Mutations in a nanobody against Bardet-Biedl syndrome 4 protein

The target is Bardet-Biedl syndrome 4 protein from Aculeata, in a sequence that may be a single domain of it: MSCVSSCNLGIVFLTTGQPASAAIYLCAAVSAEPKNPTPYLLLGLALKRLDDLEGAERSLTKAHALAPQDPLILINYAVVLDTRGKQANATEILTALNDIMAVVDVDTQISQMAKKLSKKLQREKTEVNTNQELSAAESEERQLSADEV

The starting binder is a nanobody, numbered sequentially along the chain shown: QVQLVESGGGSVQAGGSLRLSCVASGDIDSLYIVGWFRQAPGKEREGVAALFLKSRNTYYADSVKGRFTVSLDNAKNTVYLQMNSLKPEDTALYYCAAALTGEGSLTREQKMDYWGQGTQVTVSA

Every structure and every change in affinity described here was computed, not measured.

1. The first variant carried two mutations, isoleucine 33 to phenylalanine in CDR1 and serine 55 to aspartate in CDR2. In the starting design, Ile33 made only marginal contact with the target's Val103, while Ser55 hydrogen-bonded to the target's Asp99. Predicted affinity fell, and the starting design remained the running best. The model could not place this variant reliably, so there are no new contacts to read. A likely problem is charge: Asp55 would bring a second negative group towards Asp99, where serine had been neutral. Because the mutations came together, the share owed to Phe33 is unknown.

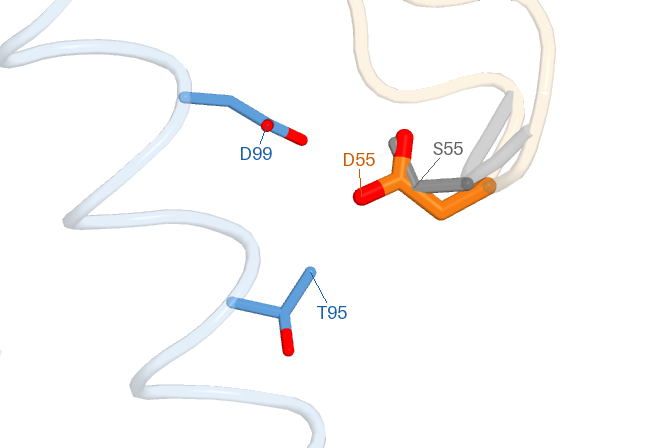
Serine 55 to aspartate, with the old side chain in gray, the new one in orange and the target's Thr95 and Asp99 in blue; the variant is laid onto the earlier design's pose. Only one of the repeated predictions is pictured each time, with dashes for its possible hydrogen bonds; the discussion ignores those that don't recur across predictions.

2. The next variant changed tyrosine 32 to asparagine, also in CDR1. Tyr32 had hydrogen-bonded to the target's Asp99 in the starting design. Predicted affinity rose, and Asn32 was carried forward. Asparagine itself settled into no lasting contact with the target. The gains appeared in CDR3, where the Ser105 side chain hydrogen-bonded to the backbone of the target's Val103 and Leu106 paired with the same residue, backbone to backbone. These new bonds may have outweighed the lost one, though the contacts do not show how a change at position 32 led to them.

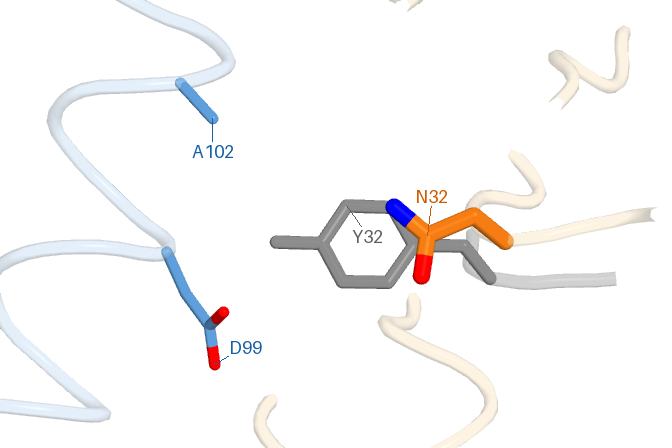
Tyrosine 32 to asparagine, shown with the target's Asp99 and Ala102.

3. In CDR3, arginine 108 was mutated to tryptophan. Arg108 had formed a salt bridge with the target's Asp105 in the starting design, but in the running best it only grazed that residue. Predicted affinity rose again, and Trp108 was kept alongside Asn32. The tryptophan lay against the target's Val103, and the side chain of Lys111 gained a hydrogen bond to the backbone of Ala102. The Ser105 and Leu106 bonds to Val103 disappeared. The likely reason for the net gain is that a large aromatic side chain suits a nonpolar valine better than a charged arginine with little hold on its partner.

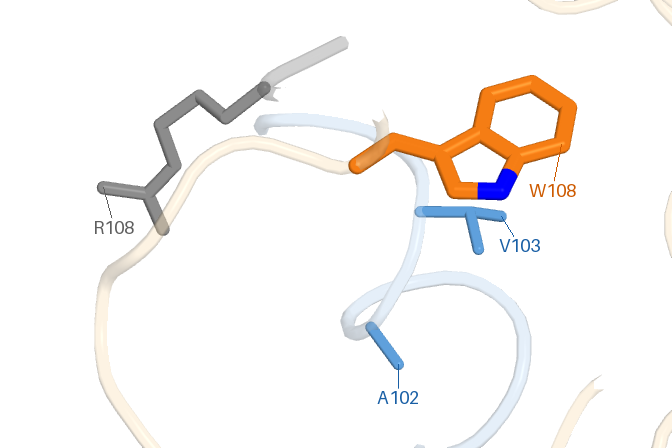
Arginine 108 to tryptophan, shown with the target's Ala102 and Val103; the old binder is laid onto the new pose.

4. Phenylalanine 52 to tyrosine came next, in CDR2. Phe52 packed against the target's Asp99 and Val103. The mutation keeps the aromatic ring and adds one hydroxyl group. Predicted affinity fell steeply, so Phe52 stayed. The variant had no dependable modelled position on the target, which leaves its contacts unknown. One inference is that the added polar group was poorly tolerated where a purely nonpolar ring had rested against valine.

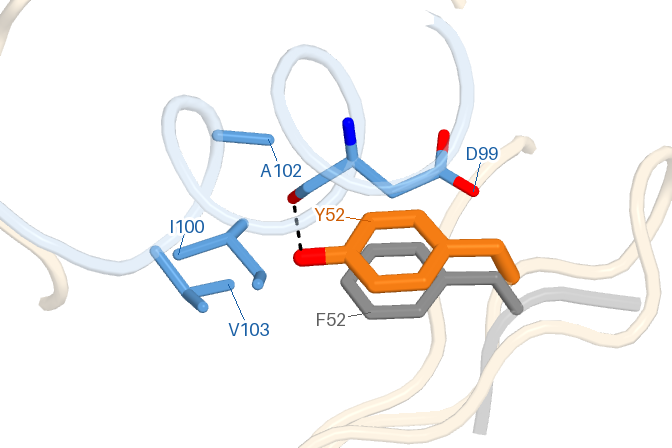
Phenylalanine 52 to tyrosine, shown with the target's Asp99, Ile100, Ala102 and Val103.

5. Two neighbouring CDR1 residues changed together: asparagine 32 to tyrosine, which restored the starting residue, and isoleucine 33 to methionine. Before this, Asn32 had no lasting contact and Ile33 only brushed the target's Ala102. Predicted affinity rose, and both mutations were carried forward with Trp108. Tyr32 now hydrogen-bonded to Asp99 and also packed on Ala102, while Met33 packed on Val103. Two side chains that had done little were now both in contact, which probably explains the gain, but the pair cannot be divided into separate contributions. Tyr32 had lost to asparagine earlier, when residue 108 was still arginine and residue 33 isoleucine, so its value seems to depend on its surroundings.

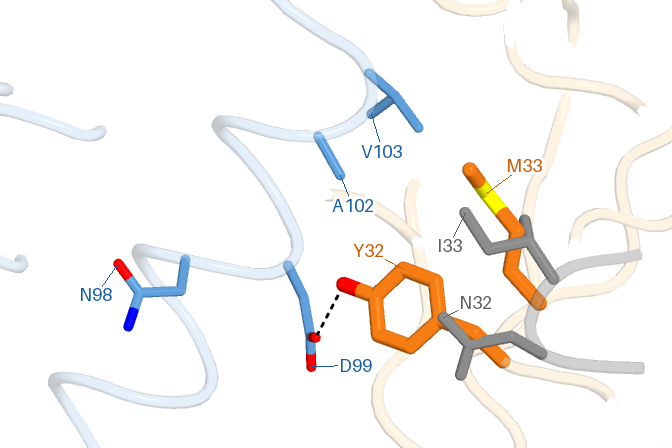
Asparagine 32 to tyrosine and isoleucine 33 to methionine, shown with the target's Asn98, Asp99, Ala102 and Val103.

6. Phenylalanine 52 was then mutated to histidine. In the running best, Phe52 still packed on the target's Asp99 and Val103. Histidine also has an aromatic ring, but a smaller and more polar one. The result was a large drop in predicted affinity, and Phe52 was retained. No trustworthy placement emerged for the variant. Histidine's polarity is a plausible cause, since the phenylalanine it replaced offered Val103 an entirely nonpolar surface.

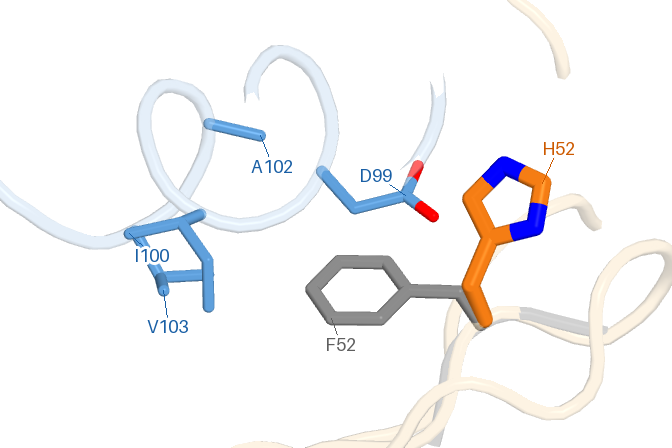
Phenylalanine 52 to histidine, shown with the target's Asp99, Ile100, Ala102 and Val103; the variant is laid onto the earlier design's pose.

7. This variant combined phenylalanine 52 to tyrosine with tyrosine 59 to methionine, both in CDR2. Phe52 packed on the target's Asp99 and Val103; Tyr59 covered a wider patch of Gln69, Ile100, Val103 and Val104. Predicted affinity fell far below that of the running best, which did not change. Again the model gave no reliable contacts. Tyr52 alone had already brought a similarly large fall in an earlier background, so it may account for this one. The effect of Met59 cannot be judged from the pair.

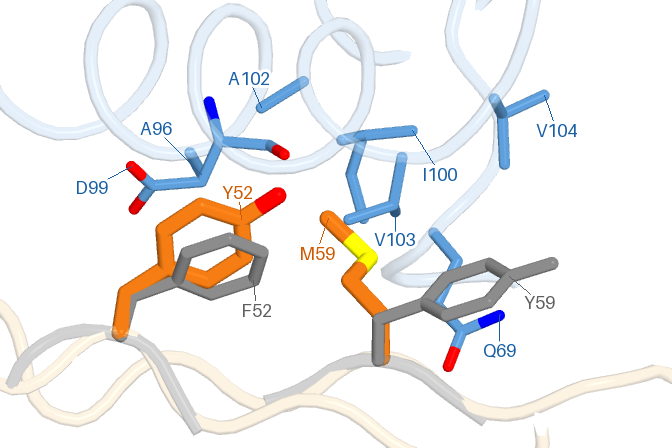
Phenylalanine 52 to tyrosine and tyrosine 59 to methionine, shown with the target's Gln69, Ala96, Asp99, Ile100, Ala102, Val103 and Val104; the variant is laid onto the earlier design's pose.

8. Asparagine 57 to isoleucine was another CDR2 mutation. Asn57 packed on the target's Ala96 and hydrogen-bonded to Asp99. Predicted affinity was essentially unchanged, and Asn57 stayed in the running best. Ile57 kept the packing on Ala96 but, with a nonpolar side chain, could not keep the hydrogen bond. Nearby, Tyr32 added packing on Asp99, and a backbone hydrogen bond to Gln69 passed from Tyr60 to Thr58, while Tyr59 lost its packing on Gln69. The modelled gains and losses appear to have roughly cancelled.

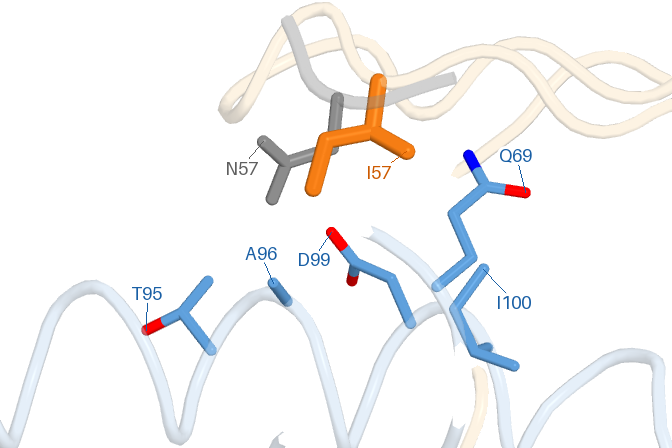
Asparagine 57 to isoleucine, shown with the target's Gln69, Thr95, Ala96, Asp99 and Ile100.

9. Two mutations were made away from the contact surface: aspartate 29 to serine in CDR1 and glutamine 110 to glutamate in CDR3. Neither original residue held a lasting contact with the target. Predicted affinity barely moved, and neither mutation was adopted. Ser29 and Glu110 also made no lasting contact. The simplest inference is that these changes in charge took place too far from the target to matter much.

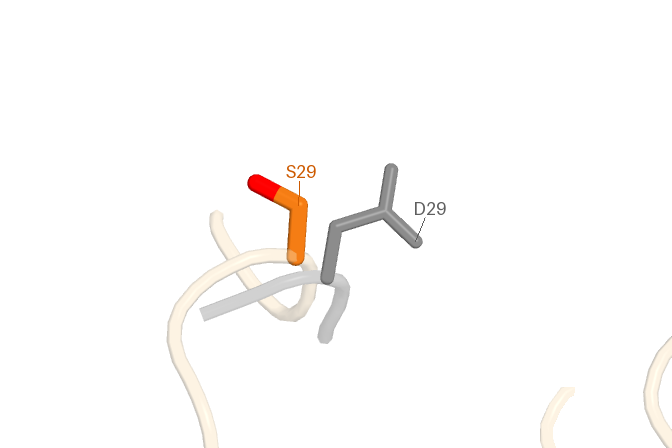
Aspartate 29 to serine, with no target residue close enough to be drawn.

10. Phenylalanine 52 to lysine put a long, positively charged chain where the aromatic ring had packed on the target's Asp99 and Val103. An attraction to Asp99 was conceivable. Instead, predicted affinity dropped sharply, and Phe52 remained. The variant's modelled placement was too uncertain to show whether Lys52 reached Asp99 at all. Any benefit from opposite charges evidently did not make up for replacing a nonpolar ring beside Val103 with a charged group.

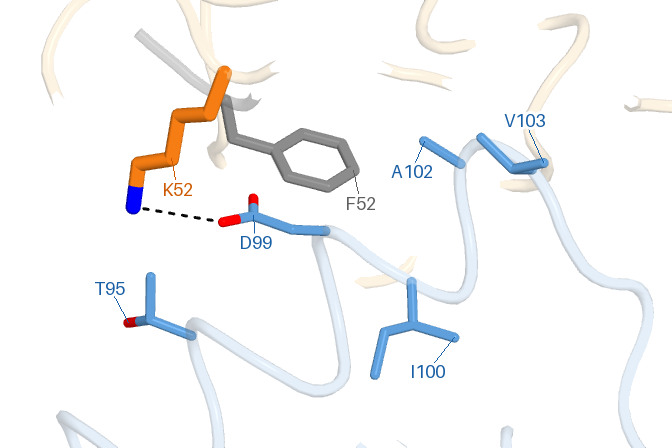
Phenylalanine 52 to lysine, shown with the target's Thr95, Asp99, Ile100, Ala102 and Val103.

11. Two lysines became arginines, lysine 54 in CDR2 and lysine 111 in CDR3, preserving positive charge at both positions. Lys54 had no lasting contact; the side chain of Lys111 hydrogen-bonded to the backbone of the target's Ala102. Predicted affinity stayed about level, so both lysines were kept. Arg111 held the hydrogen bond and added packing on Ala102, while Arg54 remained without a partner. Thr58 gained a backbone hydrogen bond to Gln69, but Asn57 lost its packing on Ala96, and Tyr59 lost its packing on Gln69 and Ile100. The conserved charge and the retained bond fit the small overall effect.

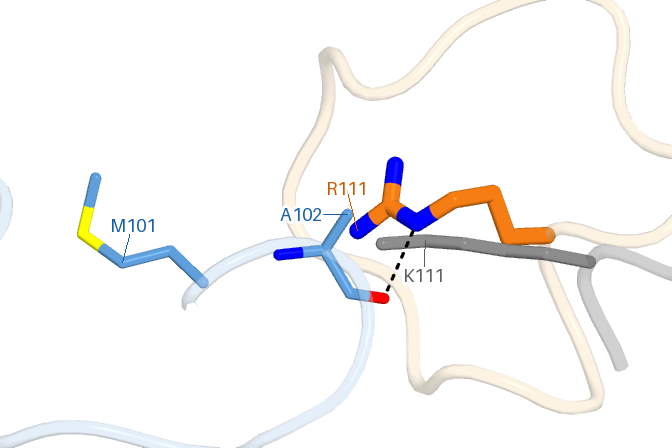
Lysine 111 to arginine, shown with the target's Met101 and Ala102.

12. Phenylalanine 52 to tyrosine was next made alone in the current running best, where Phe52 packed on the target's Asp99 and Val103. Predicted affinity fell by a large margin, and Phe52 stayed in place. The model once more found no dependable arrangement. This variant shows that Tyr52 is enough by itself to cause a steep predicted loss in this background, without Met59. As before, the extra hydroxyl group is the probable culprit, being the only chemical difference between the two side chains.

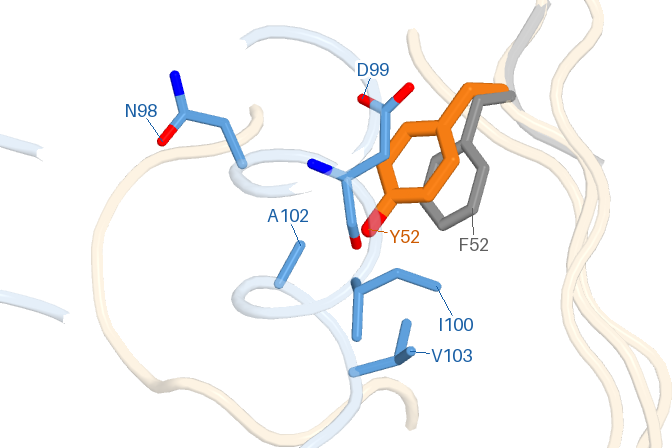
Phenylalanine 52 to tyrosine, shown with the target's Asn98, Asp99, Ile100, Ala102 and Val103; the variant is laid onto the earlier design's pose.

13. Glutamine 110 to glutamate was also made on its own. Gln110, in CDR3, had no lasting contact with the target. Predicted affinity held steady, and the glutamine was kept. Glu110 found no partner either, so its added negative charge probably had little to act on.

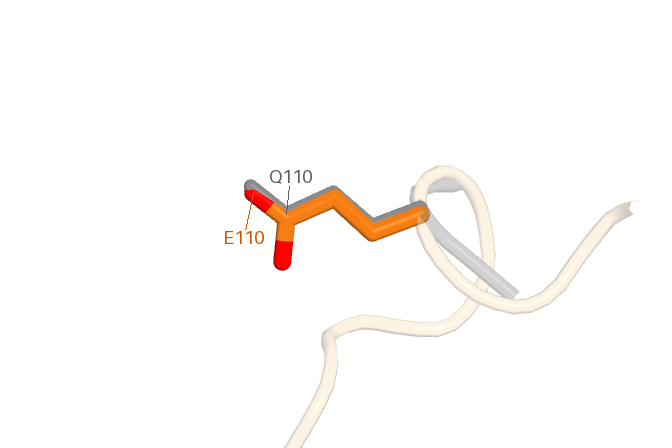
Glutamine 110 to glutamate, with no target residue close enough to be drawn.

14. Tyrosine 59 to isoleucine tested a smaller, nonpolar side chain in CDR2. Tyr59 packed on the target's Gln69, Ile100, Val103 and Val104. There was no real change in predicted affinity, and Tyr59 was retained. Ile59 still packed on Ile100 and Val103 but gave up Gln69 and Val104. Around it, Thr58 gained a backbone hydrogen bond to Gln69 as Tyr60 lost one, and Asn57 no longer packed on Ala96. Nonpolar contact with Ile100 and Val103 may be the part of Tyr59's role that counts most.

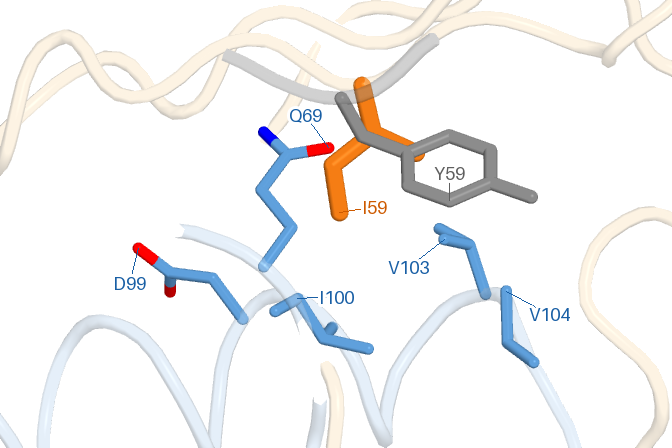
Tyrosine 59 to isoleucine, shown with the target's Gln69, Asp99, Ile100, Val103 and Val104.

15. The last variant paired tyrosine 32 to tryptophan in CDR1 with threonine 58 to serine in CDR2. Tyr32 hydrogen-bonded to the target's Asp99 and packed on Ala102, whereas Thr58 had only slight contact with Gln69 and Ile100. Predicted affinity came out about the same, and neither mutation was adopted. Trp32 packed on Asp99 and Ala102 without the hydrogen bond, Ser58 touched its neighbours as lightly as threonine had, and Lys111 added packing on Ala102. Broader aromatic contact may have offset the lost bond.

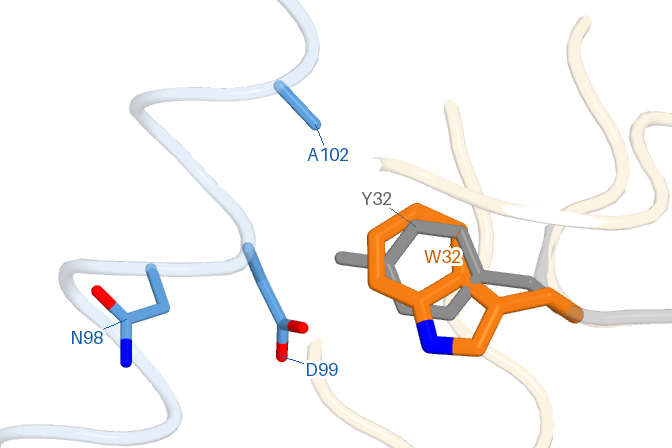
Tyrosine 32 to tryptophan, shown with the target's Asn98, Asp99 and Ala102.

The overall best was the variant from paragraph 5. It differs from the starting design only by Met33 and Trp108, since Tyr32 had returned to its original identity, and its predicted affinity is far higher than the starting design's: QVQLVESGGGSVQAGGSLRLSCVASGDIDSLYMVGWFRQAPGKEREGVAALFLKSRNTYYADSVKGRFTVSLDNAKNTVYLQMNSLKPEDTALYYCAAALTGEGSLTWEQKMDYWGQGTQVTVSA

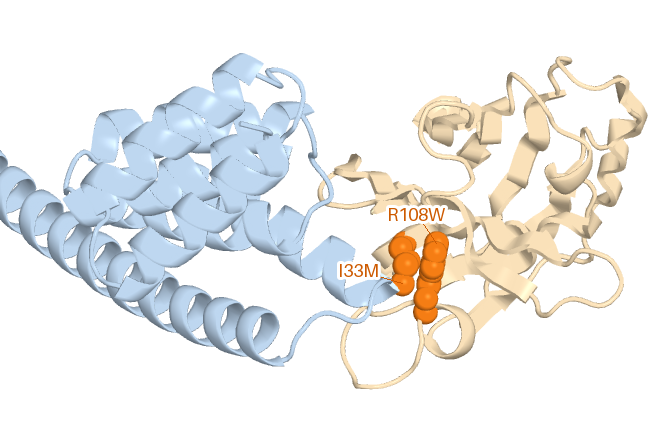
The whole final complex, with the target in pale blue, the binder in pale orange and the side chains that differ from the start as orange spheres.

What this target wants from a binder, as far as the predictions go, is a nonpolar surface against the helix residues Ala102 and Val103, with polar partners for Asp99. Position 52 is the most demanding: the predictions favor phenylalanine, and tyrosine, histidine and lysine all brought steep losses, so polar or charged groups are best avoided there. At position 108, they favor tryptophan over arginine. Methionine at 33 looks useful for reaching Val103, but it was only tested together with Tyr32.

Near Asp99, the predictions favor keeping the small, neutral serine at 55. Aspartate there is a poor prospect on charge grounds, although it was only tried beside Phe33. Position 32 depends on context: asparagine helped early on, tyrosine was part of a later gain, and tryptophan, tested with Ser58, changed little.

Other positions leave more freedom. Position 59 accepted isoleucine in place of tyrosine, and position 57 accepted isoleucine in place of asparagine, both with little predicted change. At 111, a positively charged side chain that can bond to the backbone of Ala102 is a sensible choice. Mutations at 29, 54 and 110, which lack lasting contacts, offered no clear predicted benefit.